# Mutating a nanobody against ribosomal protein L32

A leucine at the end of a target helix lay among the side chains of a nanobody, forming a nonpolar patch with a nearby alanine, valine and methionine. The target was 50S ribosomal protein L32 from Verrucomicrobiae, or possibly one domain of it.

Target sequence: MATTQERNQNRSRPTKSNSERRKRQAVHRKRLVALGMDEAVVALMSSKDVRDKLKRPAKVAKEFADKK

Starting nanobody: QVQLQESGGGLVQPGGSLRLSCAASGSTFRKLIMGWYRQAPGKQREQVATIADDGKTLYADSVKGRFTISRDNAKNTVYLQMNSLKPEDTAVYYCNAHDLSYSEGNAASWGQGTQVTVSS

Structure prediction before any mutation:
């Protein structure tokens, strides 16, 4: 009776927290685009750069306002 | 305060090739995301190819497999190799640079554009 007791090996899989993290990053990147940043630029930014830019959203809007 | 100068445009037959260059100059070396955009008469400017300082790239679907962006960080220059050109590629091509480390004033810079015409 020793064949089926290994079922719990995958208990620590972090799939759900990674999915939630990716959703937050997608929201953050959409926010930067809405503030005026180019989608291709935002897509190539690191997660840290995205978070750093969102610390000052009014500054981002001013930086990427293309009509002065 | 990045200044951009494009070169390499011209007239070419369908199926031909051109290589565009964009030299960036300014007061200091910075972390730049650079790219090429194009605008045909009566149309909105569209992204063509973008490259980060670590070499990651992003292409518009309409140019994948035909265009290649590259950069030479020692010369602060990006290139767009355009192969298998089609009449639909006719546009003014603009170089663009985004300085992610700069937080004062305008962080994006644009070149004045170079004309590419694909016609038989």
């Amino acid at each position: 009776m020793a064949t089926t007791q290994e079922r719990n090996q995958n208990r620590s899989r972090p799939t759900k927290s990674n999915s939630e993290r990716r959703k937050r990053q997608a929201v953050h990147r959409k926010r930067l685009v809405a503030l005026g940043m180019d989608e291709a630029v935002v897509a190539l930014m690191s997660s840290k750069d995205v978070r750093d830019k969102l610390k000052r959203p009014a500054k981002v809007a001013k930086e990427f306002a293309d009509k002065k | 305060q990045v200044q951009l100068q494009e070169s390499g445009g011209g007239l070419v037959q369908p199926g031909g090739s051109l290589r565009l260059s964009c030299a960036a100059s300014g007061s200091t070396f910075r972390k730049l995301i650079m790219g090429w955009y194009r605008q045909a008469p009566g149309k909105q400017r569209e992204q063509v190819a973008t490259i980060a300082d670590d070499g990651k790239t992003l292409y518009a679907d309409s140019v994948k497999g035909r265009f290649t962006i590259s950069r030479d960080n020692a010369k602060n220059t990006v290139y767009l190799q355009m192969n298998s050109l089609k009449p639909e590629d006719t546009a003014v091509y603009y170089c663009n640079a985004h300085d992610l480390s700069y937080s004062e004033g305008n962080a994006a810079s644009w070149g004045q554009g170079t004309q590419v015409t694909v016609s038989s």

All structures and outcomes described here were computed predictions, not measurements. Numbering runs sequentially along each chain and follows no antibody scheme.

At the start, binder Ile33, Thr50, Ala52 and Leu58 covered that leucine, Leu44, and its neighbours Ala40, Val41 and Met45. Binder Lys31 and Glu104 formed salt bridges with target Asp49 and Lys59, respectively, and the CDR3 loop reached target Glu63 and Phe64. Each trial began from the running best, and only improvements were carried forward.

Trial 1. The predicted consequence of p.Lys56Trp for complex formation was a loss. In CDR2, Lys56 had only grazed target Leu44, and with tryptophan the binder could not be placed reliably. The bulky ring may have fitted poorly at the edge of the patch.

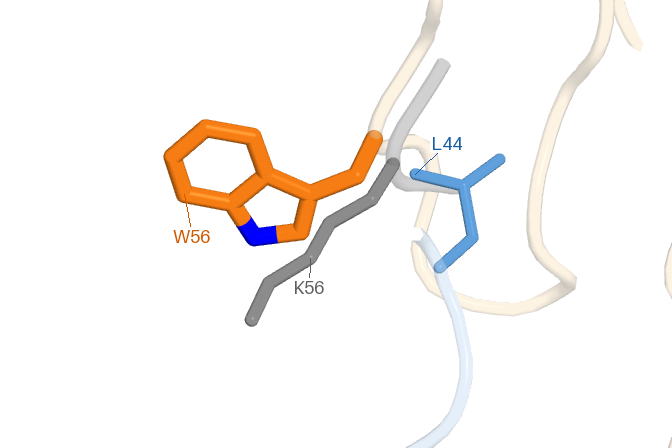
The p.Lys56Trp mutation beside target Leu44, with the old side chain gray, the new one orange and the target's residues blue. In every panel, a dashed line is a polar contact in that particular model; the discussion ignores those that don't recur across predictions.

Trial 2. The takeaway for p.Lys31Asn/p.Thr50Phe/p.Ser103Arg was that modelled binding deteriorated. Binder Lys31 had paired with target Asp49, Thr50 had rested on target Ala40 and Leu44, and Ser103 had been peripheral. No dependable complex emerged, so lost charge and crowding remained possible causes that could not be separated.

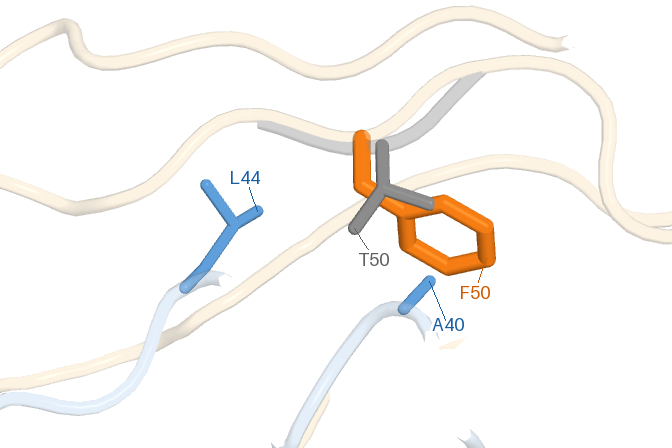
The p.Thr50Phe mutation with target Ala40 and Leu44.

Trial 3. The p.Ala52Asn/p.Ala108Asn variant showed better predicted binding and became the running best. In CDR2, Asn52 kept alanine's contact with target Leu44 and added a hydrogen bond to its backbone, which a methyl group cannot do. In CDR3, Asn108 settled against target Phe64 as binder Ala107 left it, and binder His98 gained contact with target Met37. Either mutation could have supplied the benefit.

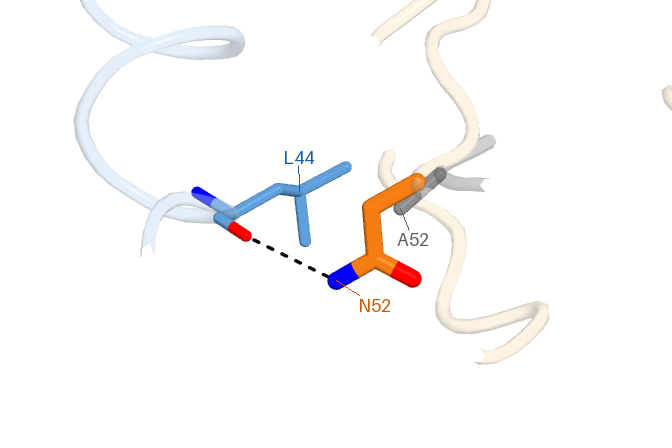
The p.Ala52Asn mutation beside target Leu44.

Trial 4. The computed affinity of p.Tyr102Ile/p.Asn108Ser seemed the same as that of the running best. Binder position 102 lost its faint contact with target Lys53 and Glu63, and Ser108 only brushed target Glu63 and Phe64. This tolerance suggested that Asn52 had been the more useful asparagine.

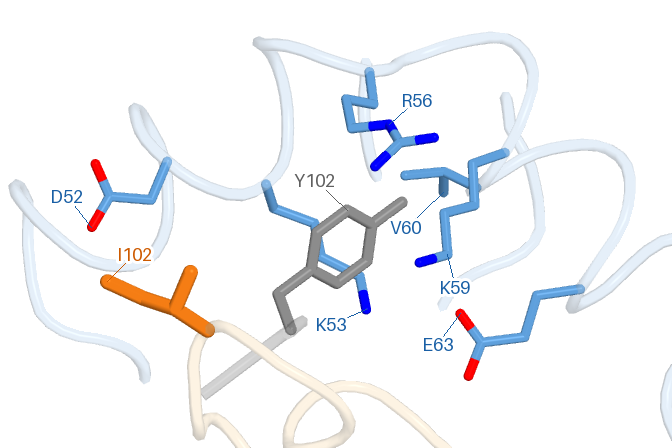
The p.Tyr102Ile mutation among target Asp52, Lys53, Arg56, Lys59, Val60 and Glu63.

Trial 5. With p.Asn52Met/p.Tyr102Trp/p.Asn108Ile in place, the nanobody was expected to bind far worse. Its position on the target became uncertain. Methionine could not reproduce asparagine's hydrogen bond to target Leu44, a plausible cause, although the two CDR3 mutations may have contributed.

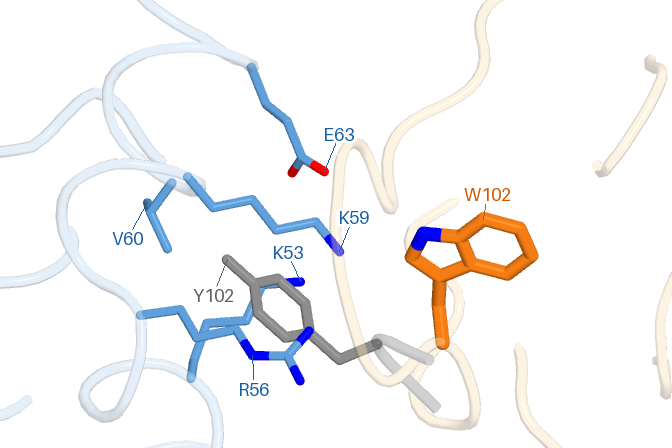
The p.Tyr102Trp mutation, laid onto the earlier pose, near target Lys53, Arg56, Lys59, Val60 and Glu63.

Trial 6. The p.Gly105Ser mutation made no appreciable difference to predicted complex formation. Gly105 in CDR3 had scarcely reached target Glu63, and the serine hydroxyl found no lasting partner on the target.

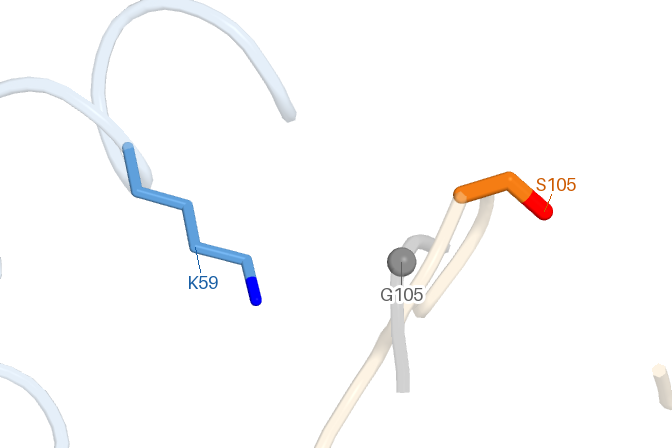
The p.Gly105Ser mutation near target Lys59.

Trial 7. For p.Asn52Trp/p.Leu58Ile/p.Tyr102Trp, modelled binding deteriorated sharply. Binder Asn52 and Leu58 had both lain against target Leu44, and the variant had no trustworthy placement. An indole at position 52 may have crowded the patch, but Trp102, shared with trial 5, was also suspect.

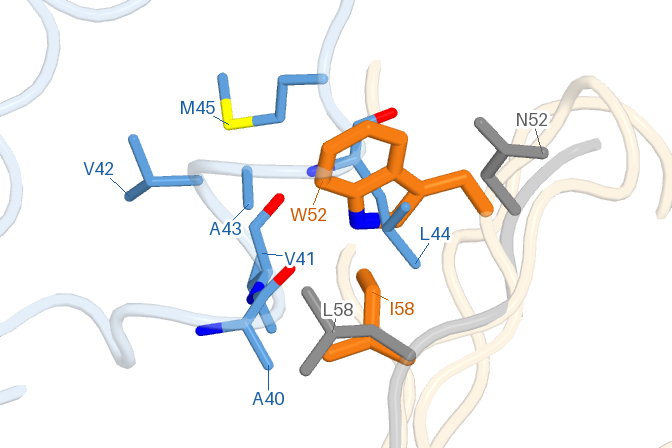
The p.Asn52Trp/p.Leu58Ile mutations, laid onto the earlier pose, with target Ala40 through Met45.

Trial 8. The p.Asn52Val/p.Gly105Asn/p.Asn106Asp variant showed much poorer predicted binding. Val52 still touched target Leu44 but made no hydrogen bond, while the new CDR3 residues stayed marginal. Binder Ile33 and His98 also lost contact with target Leu44 and Met37, respectively. Position 52 again seemed implicated, this time without Trp102.

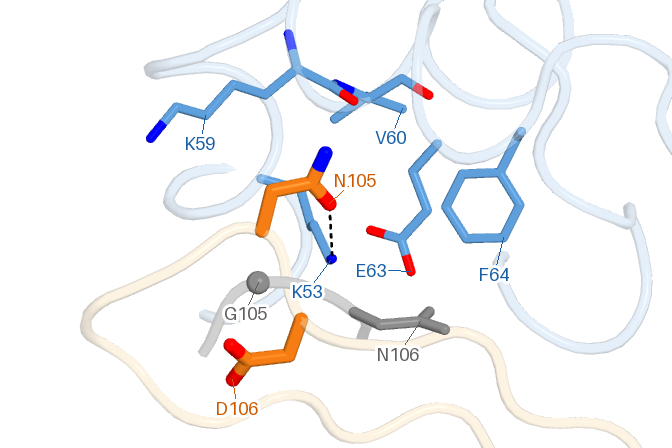
The p.Gly105Asn/p.Asn106Asp mutations near target Lys53, Lys59 and Glu63, with the old binder laid onto the new pose.

Trial 9. The computed affinity of p.Ile51Met/p.Lys56Arg/p.Leu58Val appeared level with that of the running best. Within CDR2, Met51 remained peripheral, Arg56 leaned onto target Leu44, and the smaller Val58 still covered target Ala40 and Leu44. The patch apparently accepted these conservative exchanges.

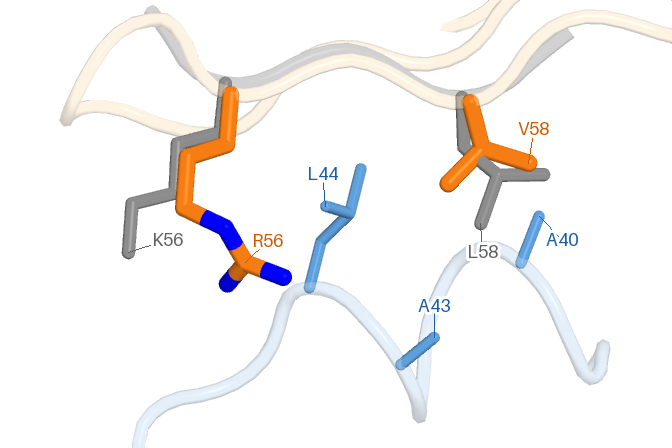
The p.Lys56Arg/p.Leu58Val mutations with target Ala40, Ala43 and Leu44.

Trial 10. With p.Gly105Ala in place, the nanobody was expected to bind about as well as before. Alanine, like glycine, merely skimmed target Glu63, so its methyl group probably buried little surface.

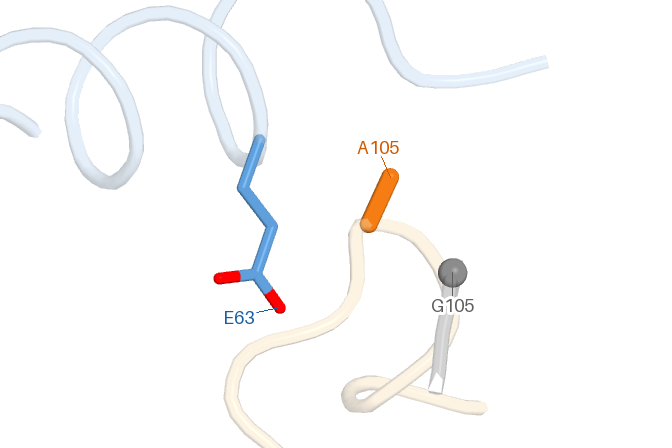
The p.Gly105Ala mutation near target Glu63, with the old binder laid onto the new pose.

Trial 11. The p.Ile51Tyr mutation had no clear consequence for predicted complex formation. Both side chains hardly met target Leu44, suggesting that position 51 contributed little directly. Binder Ile33 slipped off that leucine without evident cost.

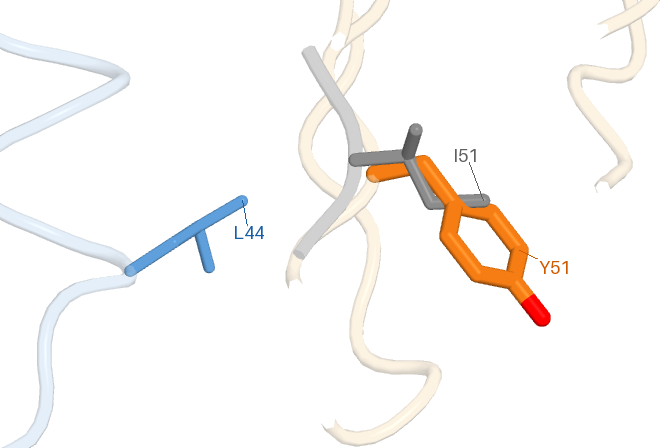
The p.Ile51Tyr mutation beside target Leu44.

Trial 12. The takeaway for p.Asn52Met/p.Glu104Gln/p.Gly105Glu was that modelled binding deteriorated greatly. The binder sat differently, with Met52 against target Met45 and Lys53 instead of Leu44, and neither new CDR3 residue held a stable contact. Every replacement of Asn52 had accompanied a large loss, although none had been tested alone.

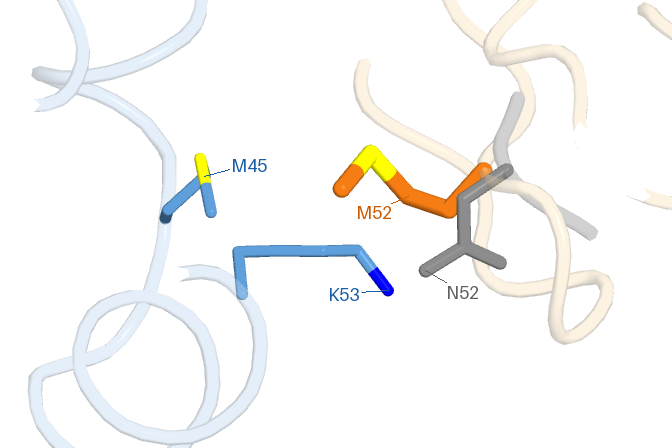
The p.Asn52Met mutation near target Met45 and Lys53, with the old binder laid onto the new pose.

Trial 13. The p.Leu100Ala/p.Gly105Glu variant showed essentially unchanged predicted binding. In CDR3, Ala100 still reached target Met45 and Asp49, so leucine's length seemed dispensable, and Glu105 engaged nothing consistently. Binder Lys31 lost its salt bridge to target Asp49, and binder Ile33 its contact with target Leu44, with no net penalty.

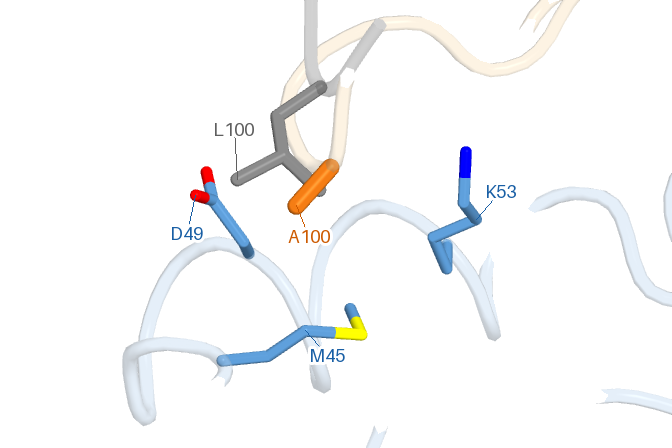
The p.Leu100Ala mutation with target Met45, Asp49 and Lys53.

Trial 14. The computed affinity of p.Lys31Arg was higher than that of the running best, and the mutation was carried forward. This CDR1 residue kept its salt bridge to target Asp49, while the backbone of binder Gly105 gained a hydrogen bond to target Lys59. Arginine's flat guanidinium group can engage both oxygens of a carboxylate, which may have improved the pairing.

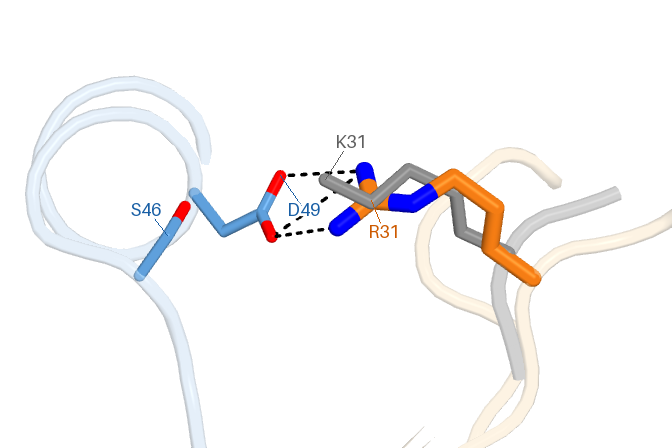
The p.Lys31Arg mutation with target Ser46 and Asp49.

Trial 15. With p.His98Ile in place, the nanobody was expected to bind better, and it became the running best. In CDR3, His98 had touched target Met37, Val41, Lys53 and Phe64 and hydrogen-bonded to the lysine, whereas isoleucine kept only Val41 and Phe64. Elsewhere, binder Thr50 reached target Val41 and binder Asn108 bonded to the backbone of target Glu63, although binder Ile33 left target Leu44. A better match to the nonpolar surface, or these adjustments, may have outweighed the lost contacts.

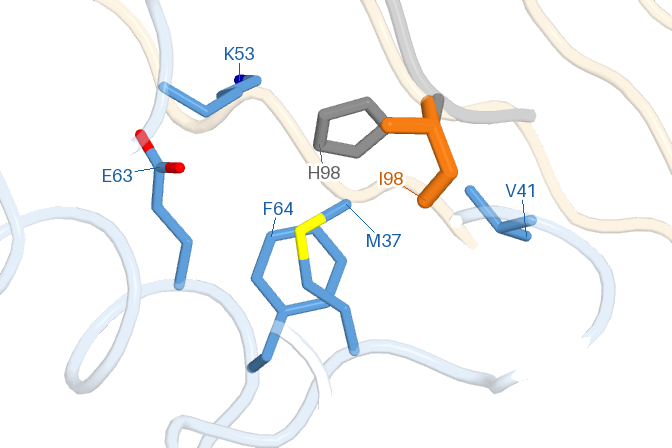
The p.His98Ile mutation among target Met37, Val41, Lys53, Glu63 and Phe64.

Trial 16. The p.Asn106Asp mutation made little difference to predicted complex formation. Asn106 in CDR3 had rested against target Glu63, whereas aspartate hardly reached it. Like charges may have drawn apart, but the contact apparently mattered little.

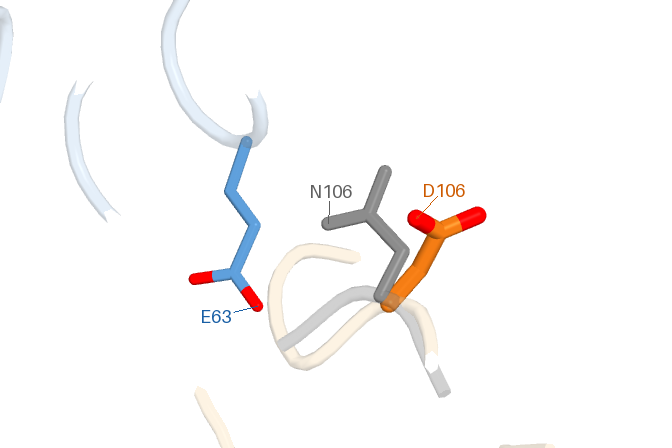
The p.Asn106Asp mutation beside target Glu63.

Trial 17. For p.Leu58Val/p.Ile98Tyr/p.Asp99Tyr, modelled binding improved, and all three mutations were kept. Tyr98 retained target Val41 and Phe64, added Met37, and both touched and hydrogen-bonded to Lys53 and Glu63. Val58 preserved contact with target Ala40 and Leu44, and Tyr99 preserved a backbone hydrogen bond to target Lys53. Binder Ile33 regained target Leu44 as binder Thr50 left target Val41. The ring and hydroxyl of Tyr98 seemed suited to this mixed surface, but its contribution was not isolated.

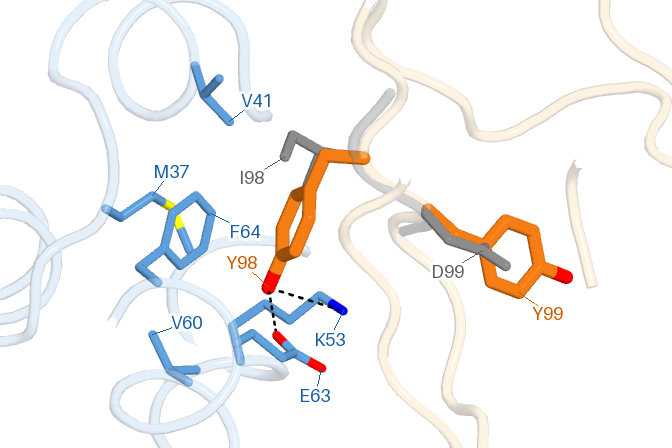
The p.Ile98Tyr/p.Asp99Tyr mutations among target Met37, Val41, Lys53, Val60, Glu63 and Phe64.

Trial 18. The p.Tyr98Glu variant showed far poorer predicted binding. Glutamate formed a salt bridge with target Lys53 and still lay against Met37, Val41 and Phe64, but lost Glu63. Binder Tyr102 gained contacts, while the backbones of binder Ser103 and Gly105 released target Lys59. Placing a carboxylate among nonpolar groups and near another glutamate probably cost more than the salt bridge repaid.

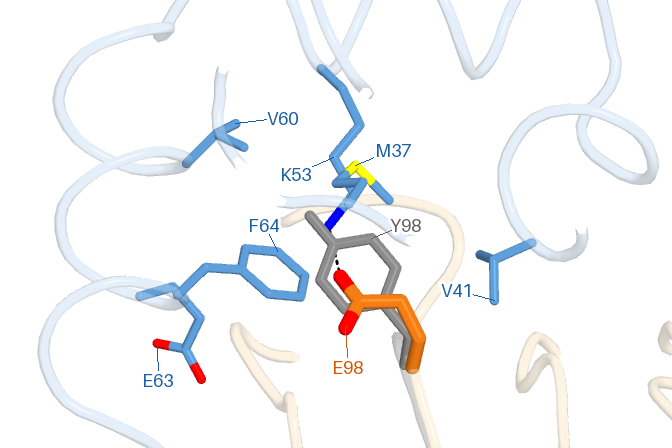
The p.Tyr98Glu mutation among target Met37, Val41, Lys53, Val60, Glu63 and Phe64.

Trial 19. The computed affinity of p.Glu104Ala/p.Gly105Lys was lower than that of the running best. Ala104 gained a backbone hydrogen bond to target Lys59, but binder positions 103 and 105 lost theirs, and binder Asn106 left target Glu63. Position 105 had tolerated substitutions before its backbone engaged Lys59. The loop may since have become more constrained, or its added positive charge may have opposed that lysine.

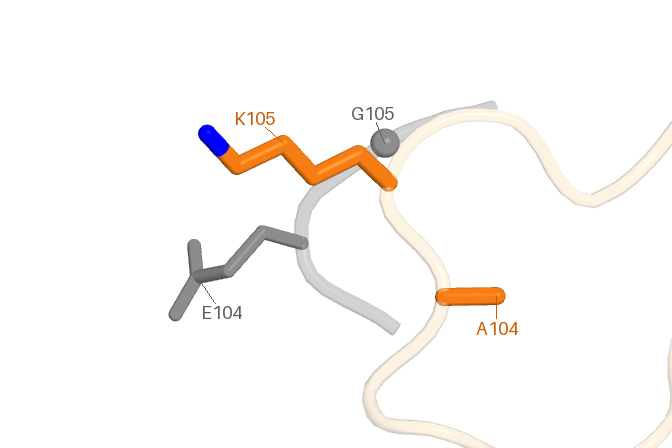
The p.Glu104Ala/p.Gly105Lys mutations, with no target residue close enough to be drawn.

The best design overall came from trial 17 and carried p.Lys31Arg/p.Ala52Asn/p.Leu58Val/p.His98Tyr/p.Asp99Tyr/p.Ala108Asn. It was predicted to bind far better than the starting nanobody, and its interface was modelled with confidence.

Final nanobody: QVQLQESGGGLVQPGGSLRLSCAASGSTFRRLIMGWYRQAPGKQREQVATINDDGKTVYADSVKGRFTISRDNAKNTVYLQMNSLKPEDTAVYYCNAYYLSYSEGNANSWGQGTQVTVSS

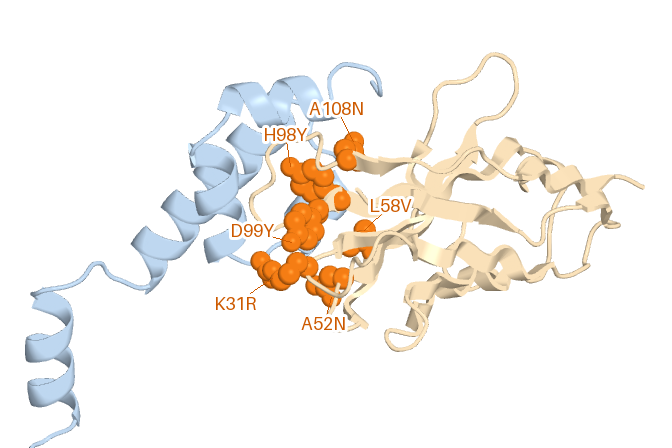
The whole final complex, with the target pale blue, the binder pale orange and side chains that differ from the start as orange spheres.

Taken together, the predictions favored covering the target's Ala40, Val41, Leu44 and Met45 patch with modest side chains at binder positions 33, 50 and 58. They also favored asparagine at 52 to bond with the Leu44 backbone, and arginine at 31 opposite target Asp49. Binder position 98 did best with an uncharged, largely nonpolar side chain against target Val41 and Phe64, with tyrosine also bonding to Lys53 and Glu63. Binder Tyr37 held target Asp38, and the CDR3 backbone supplied hydrogen bonds to target Lys53, Lys59 and Glu63.

The predictions disfavored tryptophan at binder position 56 and, strongly, glutamate at 98. On the weaker evidence of combined mutations, they also argued against replacing Asn52 with a hydrophobic residue, enlarging Thr50 while removing the charge at 31, and making positions 104 and 105 more positive near target Lys59.